Engineer: The target is an REase AHJR-like domain-containing protein from Acetobacteraceae, with this sequence: MSASSSRIEEAALQAVVPSLEAEGFQVFVQPTRRMLPSFMERYQPDAIAVRPDKKVALEVLANSAQTGGYRERVTRLQAMFADHPDWEFRVIYAPESDAAEDIPVSPREAIEELLARVEAAYDAMGPAAALLAAWAAFEAAARALAPNVYGRPQPTSRLIEGLAGEGYITPDEADIIRQVSRFRVQIAHGRLDLVPAREHVDGLIRITREMLSQLA

The starting binder is a nanobody: EVQLQASGGGFVQPGGSLRLSCAASGYAFSRPLMGWFRQAPGKEREFVSAIYTRDGSKTYYADSVKGRFTISRDNSKNTVYLQMNSLRAEDTATYYCAPAGWGSDGFTVASEDYWGQGTQVTVSS

The predicted pose of the binder on its target:
């Protein structure tokens, strides 16, 4: 299980999955782009729930994320669904963890060394393992950039949005990281048939190094 | 922390041109997006333009300046430029350069730590 923010996100999703299944839905966590309609081209929900006559897009937010900027995001997402009555947009508010542990900040050199090892061992470890290791380096780099913000567990989507909002990654880089995150989650849960493209691993490594170059 | 300093402002007639410069420390220029922002008296700060500092020359513009303003960079000098043509009275503002972020409302100033004094652009007949 990933130690970043996925514990809180998974707990919130797990709390609603049984009720959705009782309503006849099949739930897909971190759905692939192919599972999503074209009107969600620029939106990746945390999960979808599907049955023949109805589909639900699920967005997980911390209760503390009911501030103005997140509220405006929710309003925009709701508007996206206005012309698509077969879809429902639903927000799940996760409890903020009062016992959340700060994760220690790794030194830049340790993160750079991990990235170099992934590159050097790529052929031996294969793309799935390389992706997971590169993702660990990415999260460590984010934590190093802003330990007060990223030292506690957060949902992956909020991590990416926060990095973009603080200007540590570009809009295009955020899109790459979202694509990588979908592979990472599924591989980490045992989808060993998934073979990420080399370009996804290389892209994550490049973005992580660019993030490290921004450290003081 | 070093603040970014914009320069090149001045007085100009409508339809005129100015070129702004923003010299950055190596630390500040390491950010992937640099932007120009402006603030007129009594108005909120607004986004003008942004540029990728590394890969390609991808640029972004506020609708109000598209076709008139051109952002560019010279990485050998750690400098970002804003070429302003066909200036209008409504372009009158103090112009600032800063690392840019991307949020739900578009481009924003990523860090106030770099926000310097700016350079005044006054467009008046």
């Amino acid at each position: 299980m990933s130690a970043s923010s996925s514990r809180i996100e998974e707990a919130a999703l797990q709390a609603v999955v049984p009720s959705l299944e009782a309503e006849g839905f099949q739930v897909f966590v971190q759905p692939t782009r192919r599972m999503l309609p074209s009107f969600m081209e620029r939106y990746q929900p945390d999960a979808i729930a599907v049955r023949p006559d109805k589909k639900v897009a699920l967005e997980v937010l911390a209760n503390s994320a009911q501030t103005g900027g997140y509220r405006e995001r929710v309003t925009r997402l709701q508007a996206m669904f206005a012309d698509h009555p077969d879809w429902e947009f639903r927000v799940i508010y996760a409890p903020e963890s009062d016992a959340a542990e700060d994760i220690p900040v790794s030194p830049r050199e340790a993160i750079e060394e991990l990235l170099a090892r992934v590159e050097a061992a790529y052929d031996a470890m294969g793309p799935a393992a390389a992706l997971l290791a590169a993702w660990a380096a990415f999260e460590a780099a984010a934590r190093a950039l802003a330990p007060n913000v990223y030292g506690r567990p957060q949902p992956t989507s909020r991590l990416i949005e926060g990095l973009a909002g603080e200007g540590y990654i570009t809009p295009d880089e955020a899109d790459i990281i979202r694509q990588v995150s979908r592979f990472r989650v599924q591989i980490a849960h045992g989808r060993l048939d998934l073979v990420p493209a080399r370009e996804h691993v290389d892209g994550l490594i490049r973005i992580t190094r660019e993030m490290l170059s921004q450290l003081a | 922390e070093v603040q970014l300093q914009a320069s090149g402002g001045g007085f100009v007639q409508p339809g005129g041109s100015l070129r702004l410069s923003c010299a950055a420390s190596g630390y500040a220029f390491s950010r992937p997006l640099m932007g120009w922002f402006r603030q007129a008296p009594g108005k909120e700060r607004e986004f003008v333009s942004a540029i990728y500092t590394r890969d390609g020359s991808k640029t972004y513009y506020a609708d109000s300046v598209k076709g008139r303003f051109t952002i560019s960079r010279d990485n050998s000098k750690n400098t970002v430029y804003l070429q302003m043509n066909s200036l209008r009275a409504e372009d009158t503002a103090t112009y600032y350069c800063a690392p840019a972020g991307w949020g739900s409302d578009g481009f924003t100033v990523a860090s106030e730590d770099y926000w310097g004094q700016g350079t005044q652009v006054t467009v008046s007949s």

How does it sit?

Analyst: The structures and binding changes all come from computational prediction, not laboratory measurement. Numbering runs sequentially along each chain, without an antibody scheme.

The nanobody covers the target's stretch from Ala164 to Asp172. In CDR1, Arg31 hydrogen-bonds to the backbone of target Glu166, Pro32 lies along target Tyr168 to Thr170, and Tyr27 meets target Ala216. In CDR2, Tyr52 hydrogen-bonds to target Thr170 and Asp172, Lys58 forms a salt bridge with that aspartate, and Arg54 reaches target Glu210 and Ser213. In CDR3, Trp102 pairs backbone to backbone with target Ala164 and Gly165, and joins Phe107 against target Pro171.

Engineer: What happens with Ser30 to Lys in CDR1 and Thr108 to Arg in CDR3?

Analyst: This candidate scores above the start and becomes the reference, the design that further substitutions build on. Before and after, position 30 only grazes target Ser213 and Gln214, and position 108 only grazes target Gly165. Elsewhere, binder Arg54 trades its hydrogen bond to target Ser213 for a salt bridge with target Glu210. Added positive charge may suit the nearby acidic residues, but neither substitution can be credited alone.

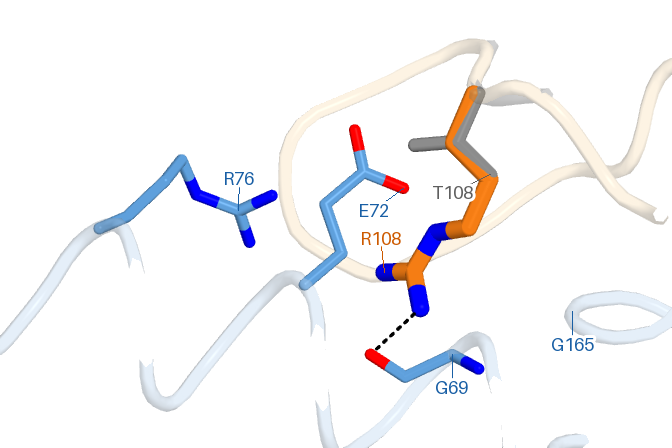
Thr108 to Arg near target Glu72 and Gly165, with the old binder laid onto the new pose, the old side chain gray, the new one orange and target residues blue. Each close-up shows one of several predicted models, with close polar atoms joined by dashes; the discussion ignores those that don't recur across predictions.

Engineer: How about Arg54 to Tyr in CDR2 with Ala110 to Asp in CDR3?

Analyst: The calculation strongly disfavors the pair, so the reference stays. There, Arg54 pairs with target Glu210 and Ala110 rests against target Glu166. The candidate has no reliable placement, so I can only infer that removing an attraction and putting an acid beside a glutamate may both be costly.

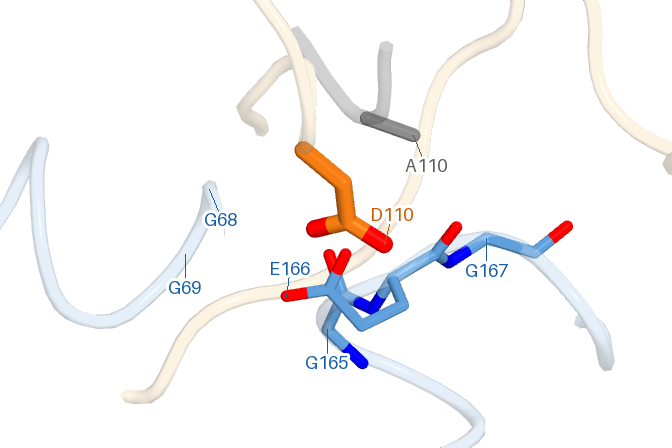
Ala110 to Asp near target Gly165, Glu166 and Gly167, with the variant laid onto the earlier pose.

Engineer: And Ala110 to Asp with Tyr52 to Ser in CDR2?

Analyst: That scores far below the reference. Tyr52 lies against target Thr170 and Asp172 and hydrogen-bonds to both, whereas the short serine hardly reaches the threonine. Binder Pro32 also loses target Thr170, though framework Tyr60 gains target Pro171. Asp110 touches target Glu166 as alanine does, bringing like charges together. The missing ring, repulsion or both could be responsible.

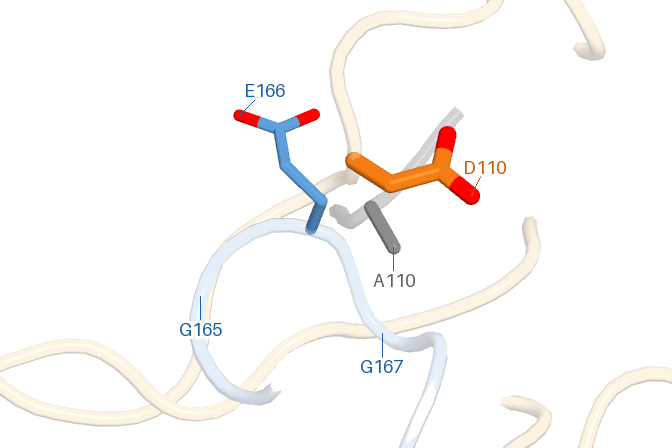
Ala110 to Asp beside target Gly165, Glu166 and Gly167.

Engineer: What about reverting Lys30 to Ser, along with Ala110 to Pro?

Analyst: This is expected to reduce affinity, and neither is kept. Lys30 brushes target Ser213 and Gln214, and serine brushes only the latter. Proline retains alanine's contact with target Glu166. Such similar contacts don't explain the drop.

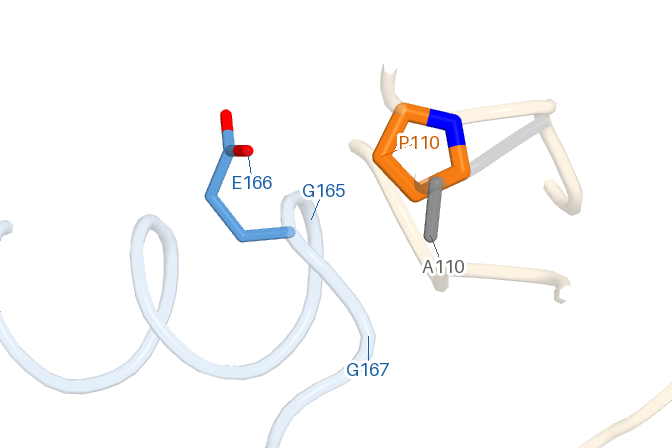
Ala110 to Pro beside target Gly165, Glu166 and Gly167.

Engineer: Within CDR3, what do Trp102 to Val and Phe107 to Trp do?

Analyst: Together they are predicted to stabilize the complex, and both enter the reference. Valine keeps the hydrogen bonds to target Ala164 and Gly165, which use the backbone and need no indole. Both positions still press against target Pro171. The pose shifts: binder Tyr60 meets that proline too, Ser104 gains a hydrogen bond to target Glu161, and Tyr52 loses its bond to target Asp172. Moving bulk from one position to the other may improve the fit around the proline, though their separate effects are unknown.

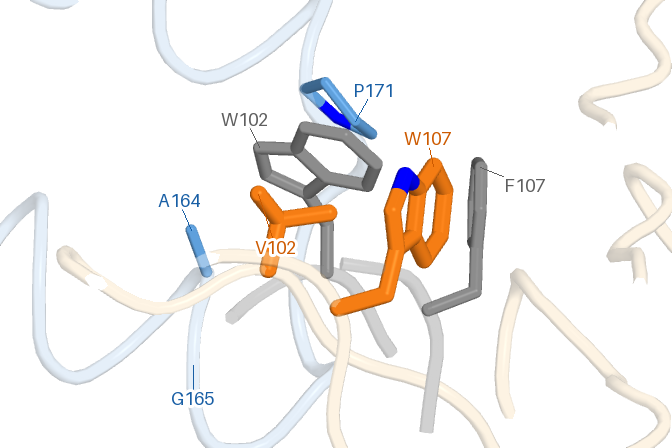
Trp102 to Val and Phe107 to Trp around target Ala164, Gly165 and Pro171.

Engineer: What follows from Tyr27 to Glu in CDR1 and Gly101 to Asn in CDR3?

Analyst: The candidate scores far below the new reference. Tyr27 has no lasting target contact by now, while Gly101 skims target Ala164, Gly165 and Gly167. No dependable pose emerges after the substitutions. Asparagine might crowd the neighboring backbone pairing, and glutamate adds negative charge against an acidic target surface, but both explanations are inferences.

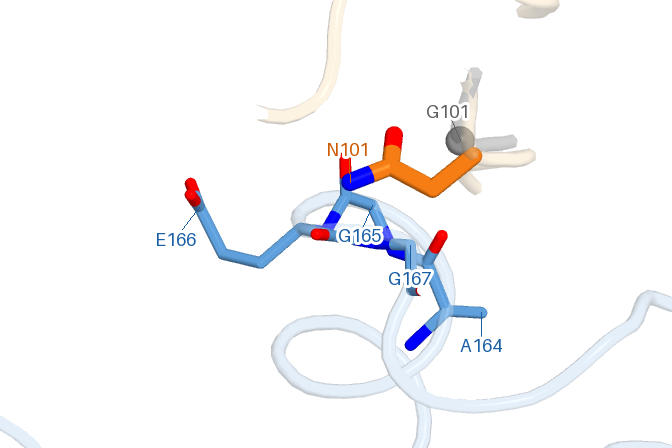
Gly101 to Asn near target Ala164 through Gly167, with the variant laid onto the earlier pose.

Engineer: How does Lys58 to Arg in CDR2 fare with Arg108 to Pro?

Analyst: It is heavily disfavored by the calculation. In the reference, Lys58 pairs with target Asp172, and Arg108 now hydrogen-bonds to the backbone of target Gly165 and forms a salt bridge with target Glu166. The candidate's placement is too uncertain to read contacts. Position 58 keeps its charge, while proline removes a charge and restricts the loop, making it the likelier cause, though it isn't isolated.

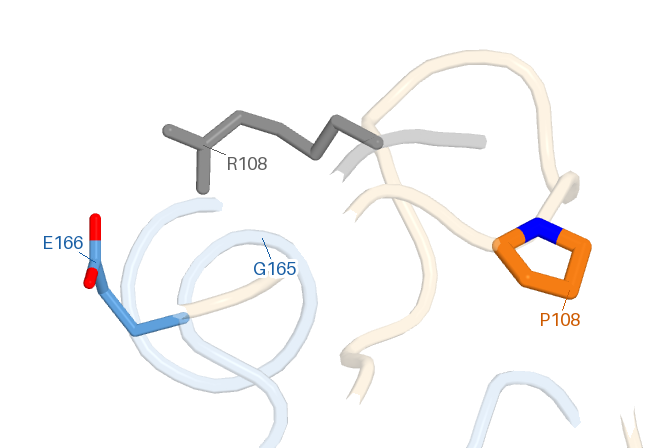
Arg108 to Pro near target Gly165 and Glu166, with the variant laid onto the earlier pose.

Engineer: And Arg31 to Ile in CDR1 together with Arg54 to Tyr?

Analyst: They are expected to reduce affinity sharply, so both arginines stay. Arg31 bonds to the backbone of target Glu166 and leans on target Tyr168, while Arg54 pairs with target Glu210. The prediction settles on no trustworthy arrangement for the candidate. Isoleucine's side chain cannot donate a hydrogen bond and tyrosine lacks the positive charge, so lost polar interactions are a plausible reason.

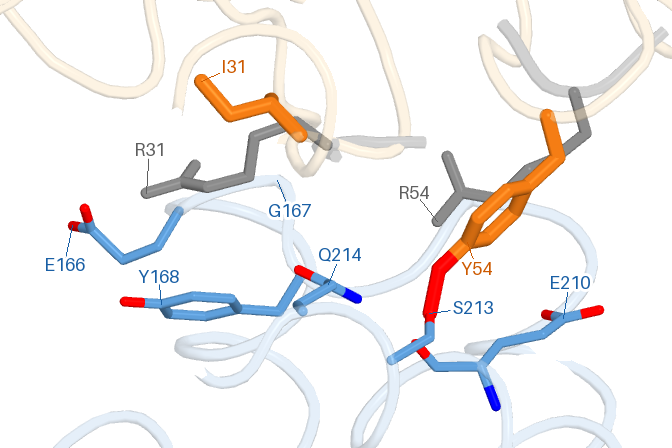
Arg31 to Ile and Arg54 to Tyr, with target Glu166, Tyr168 and Glu210.

Engineer: What about Gly101 to Asn with Ala110 to Gly?

Analyst: This is predicted to destabilize the complex greatly. Gly101 lightly touches the target around Gly165, and Ala110 contacts target Glu166, but their replacements cannot be placed reliably. Both candidates containing Asn101 fare badly, which suggests little room there. Still, each carries another substitution, and here losing alanine's methyl could also matter.

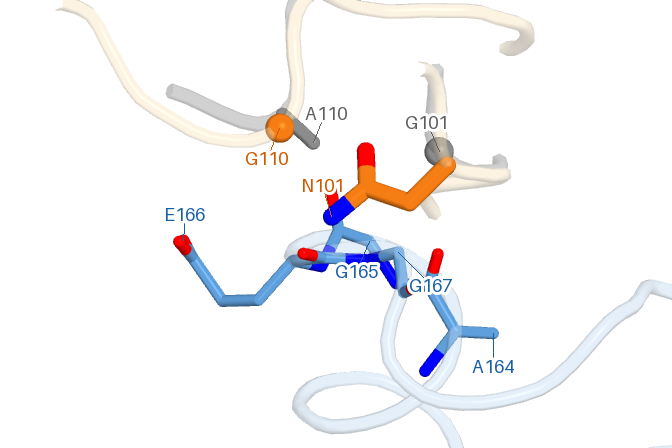
Gly101 to Asn and Ala110 to Gly near target Ala164 through Gly167, with the variant laid onto the earlier pose.

Engineer: What does Ser104 to Pro in CDR3 do alone?

Analyst: It is favored by the calculation and joins the reference. Serine hydrogen-bonds to target Glu161 through its backbone and side chain. Proline gives that up and settles against target Gly69, Tyr70 and Arg73, a separate stretch of the chain. Its ring offers a compact nonpolar surface and may hold the loop in a suitable shape, apparently outweighing the lost hydrogen bonds.

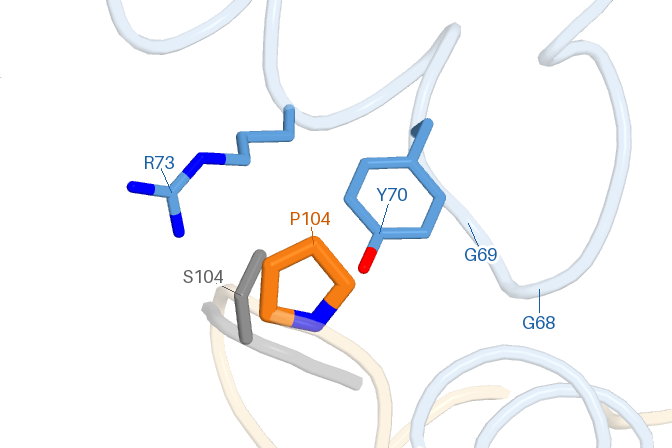
Ser104 to Pro near target Gly69, Tyr70 and Arg73, with the old binder laid onto the new pose.

Engineer: From there, how about Pro104 to Ala and Arg108 to Gly?

Analyst: That scores far below the reference. Alanine loses proline's packing and merely brushes target Glu161. In the reference, Arg108 lies along target Gly68, Gly69 and Gly165, bonds to the last one's backbone, and forms salt bridges with target Glu72 and Glu166. Glycine holds none of these contacts. The pair probably loosens CDR3's hold across both target stretches.

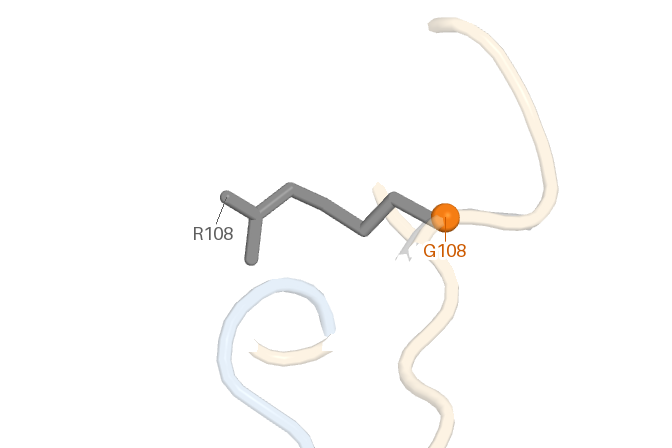
Arg108 to Gly, with the old binder laid onto the new pose and no target residue close enough to draw.

Engineer: What about Tyr27 to Trp and Tyr52 to Phe?

Analyst: The calculation disfavors them by a wide margin. Neither residue at 27 engages the target consistently, and Phe52 rests on target Thr170 as tyrosine does. Binder Lys58 even adds packing against target Asp172. The contacts don't account for this result, especially as Tyr52 has no hydrogen bond to the target left to lose.

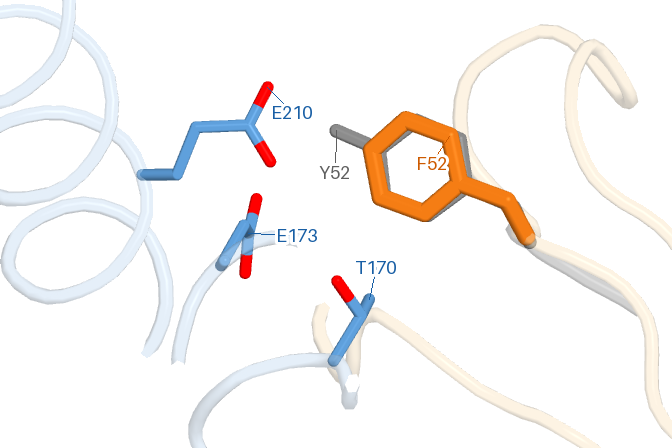
Tyr52 to Phe, with target Thr170, Glu173 and Glu210.

Engineer: And Val102 to Pro by itself?

Analyst: It is predicted to destabilize the complex substantially, so valine stays. Proline touches target Ala164 and Pro171, but the backbone hydrogen bonds to target Ala164 and Gly165 vanish. Unlike tryptophan and valine, proline has no backbone NH to donate, which likely explains the loss. The pose also shifts. Binder Tyr27 reaches the target's C-terminus and Tyr52 regains its bond to target Asp172, while binder Lys30, Tyr60 and Arg108 each lose contact of some kind.

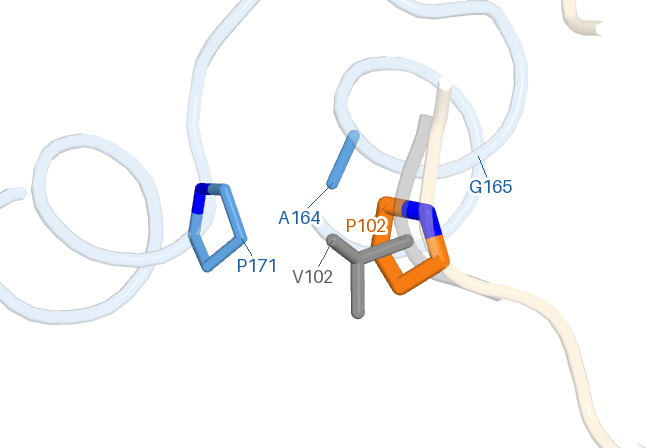
Val102 to Pro beside target Ala164, Gly165 and Pro171.

Engineer: How does Tyr27 to Phe compare?

Analyst: It scores below the reference and is dropped. Neither ring keeps a contact with the target, although binder Arg54 loses its packing against target Glu210. Removing the hydroxyl may act indirectly, but the contacts don't show how.

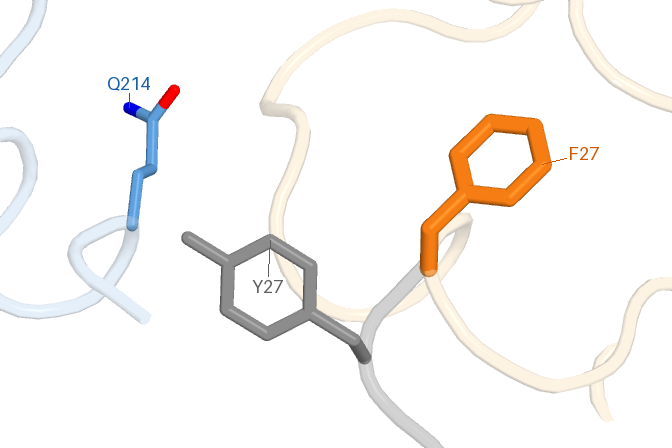
Tyr27 to Phe, with target Gln214.

Engineer: What do Asp105 to Tyr and Arg108 to Lys do in CDR3?

Analyst: They are expected to reduce affinity. Asp105 forms salt bridges with target Arg73 and Arg76, while tyrosine finds no stable partner. Lys108 retains the hydrogen bond to the backbone of target Gly165, but loses arginine's packing and its salt bridges with target Glu72 and Glu166. Charge matching probably matters here, and arginine's longer reach and broad tip may offer something lysine's charge cannot.

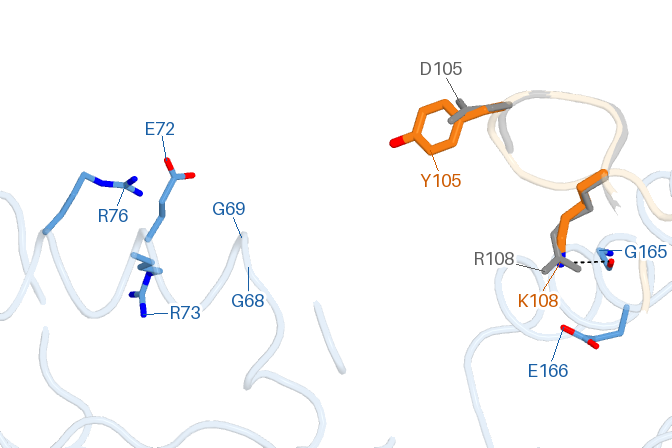
Asp105 to Tyr and Arg108 to Lys, with target Glu72, Arg73, Arg76, Gly165 and Glu166.

Engineer: And Arg54 to Leu with Pro104 to Ile?

Analyst: This candidate is strongly disfavored by the calculation. Leucine scarcely reaches target Glu210 and cannot replace the salt bridge. Isoleucine loses proline's seat on target Gly69, Tyr70 and Arg73. Binder Lys30 also lets go of target Gln214 and Leu215, and Arg31 comes off target Tyr168. Hydrophobic bulk seems a poor replacement for this combination of charge and shape.

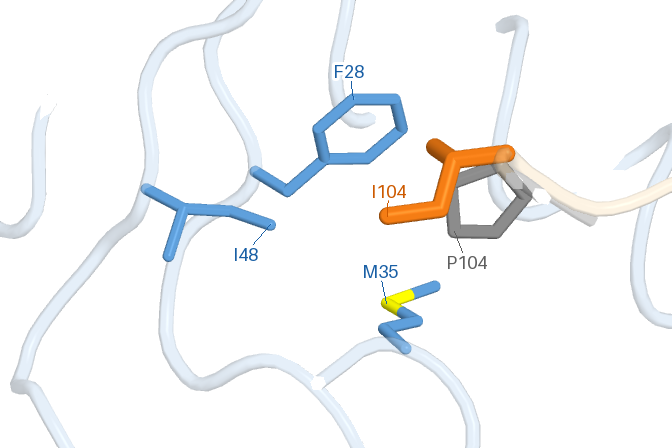
Pro104 to Ile, with target Phe28, Met35 and Ile48 and the old binder laid onto the new pose.

Engineer: Which design comes out best overall?

Analyst: The one carrying Ser30 to Lys, Trp102 to Val, Ser104 to Pro, Phe107 to Trp and Thr108 to Arg. It scores far above the start, and its interface is predicted with confidence.

Its sequence is: EVQLQASGGGFVQPGGSLRLSCAASGYAFKRPLMGWFRQAPGKEREFVSAIYTRDGSKTYYADSVKGRFTISRDNSKNTVYLQMNSLRAEDTATYYCAPAGVGPDGWRVASEDYWGQGTQVTVSS

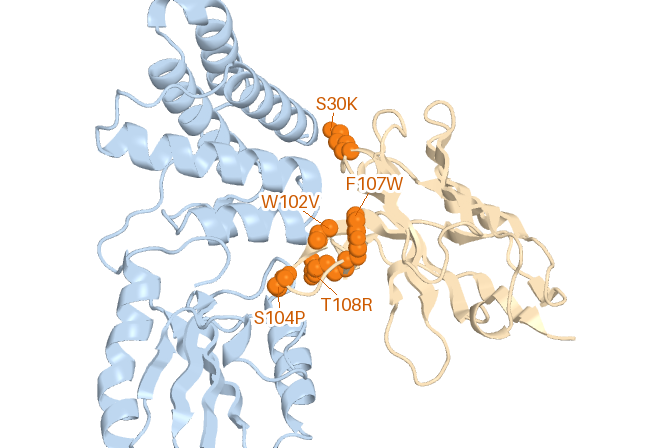
The whole final complex, with the target pale blue, the binder pale orange and side chains that differ from the start as orange spheres.

Engineer: So what does this target want from a binder?

Analyst: The predictions favor backbone pairing between position 102 and target Ala164 and Gly165, with Val102, Trp107 and Tyr60 supplying nonpolar surface around target Pro171. They favor proline at 104 against target Gly69, Tyr70 and Arg73, the only gain traced to a single substitution.

Around that core, the favored design matches charges: Arg108 with target Glu72 and Glu166, Arg54 with target Glu210, Lys58 with target Asp172, and Asp105 with target Arg73 and Arg76. Lys30 and Arg31 provide long hydrogen-bond donors to the target's backbone, and Tyr52 covers target Thr170.

The predictions argue against proline at 102 and phenylalanine at 27. On evidence from paired substitutions only, they also disfavor enlarging Gly101, replacing Tyr52 or Ala110, and removing the charged side chains that form salt bridges.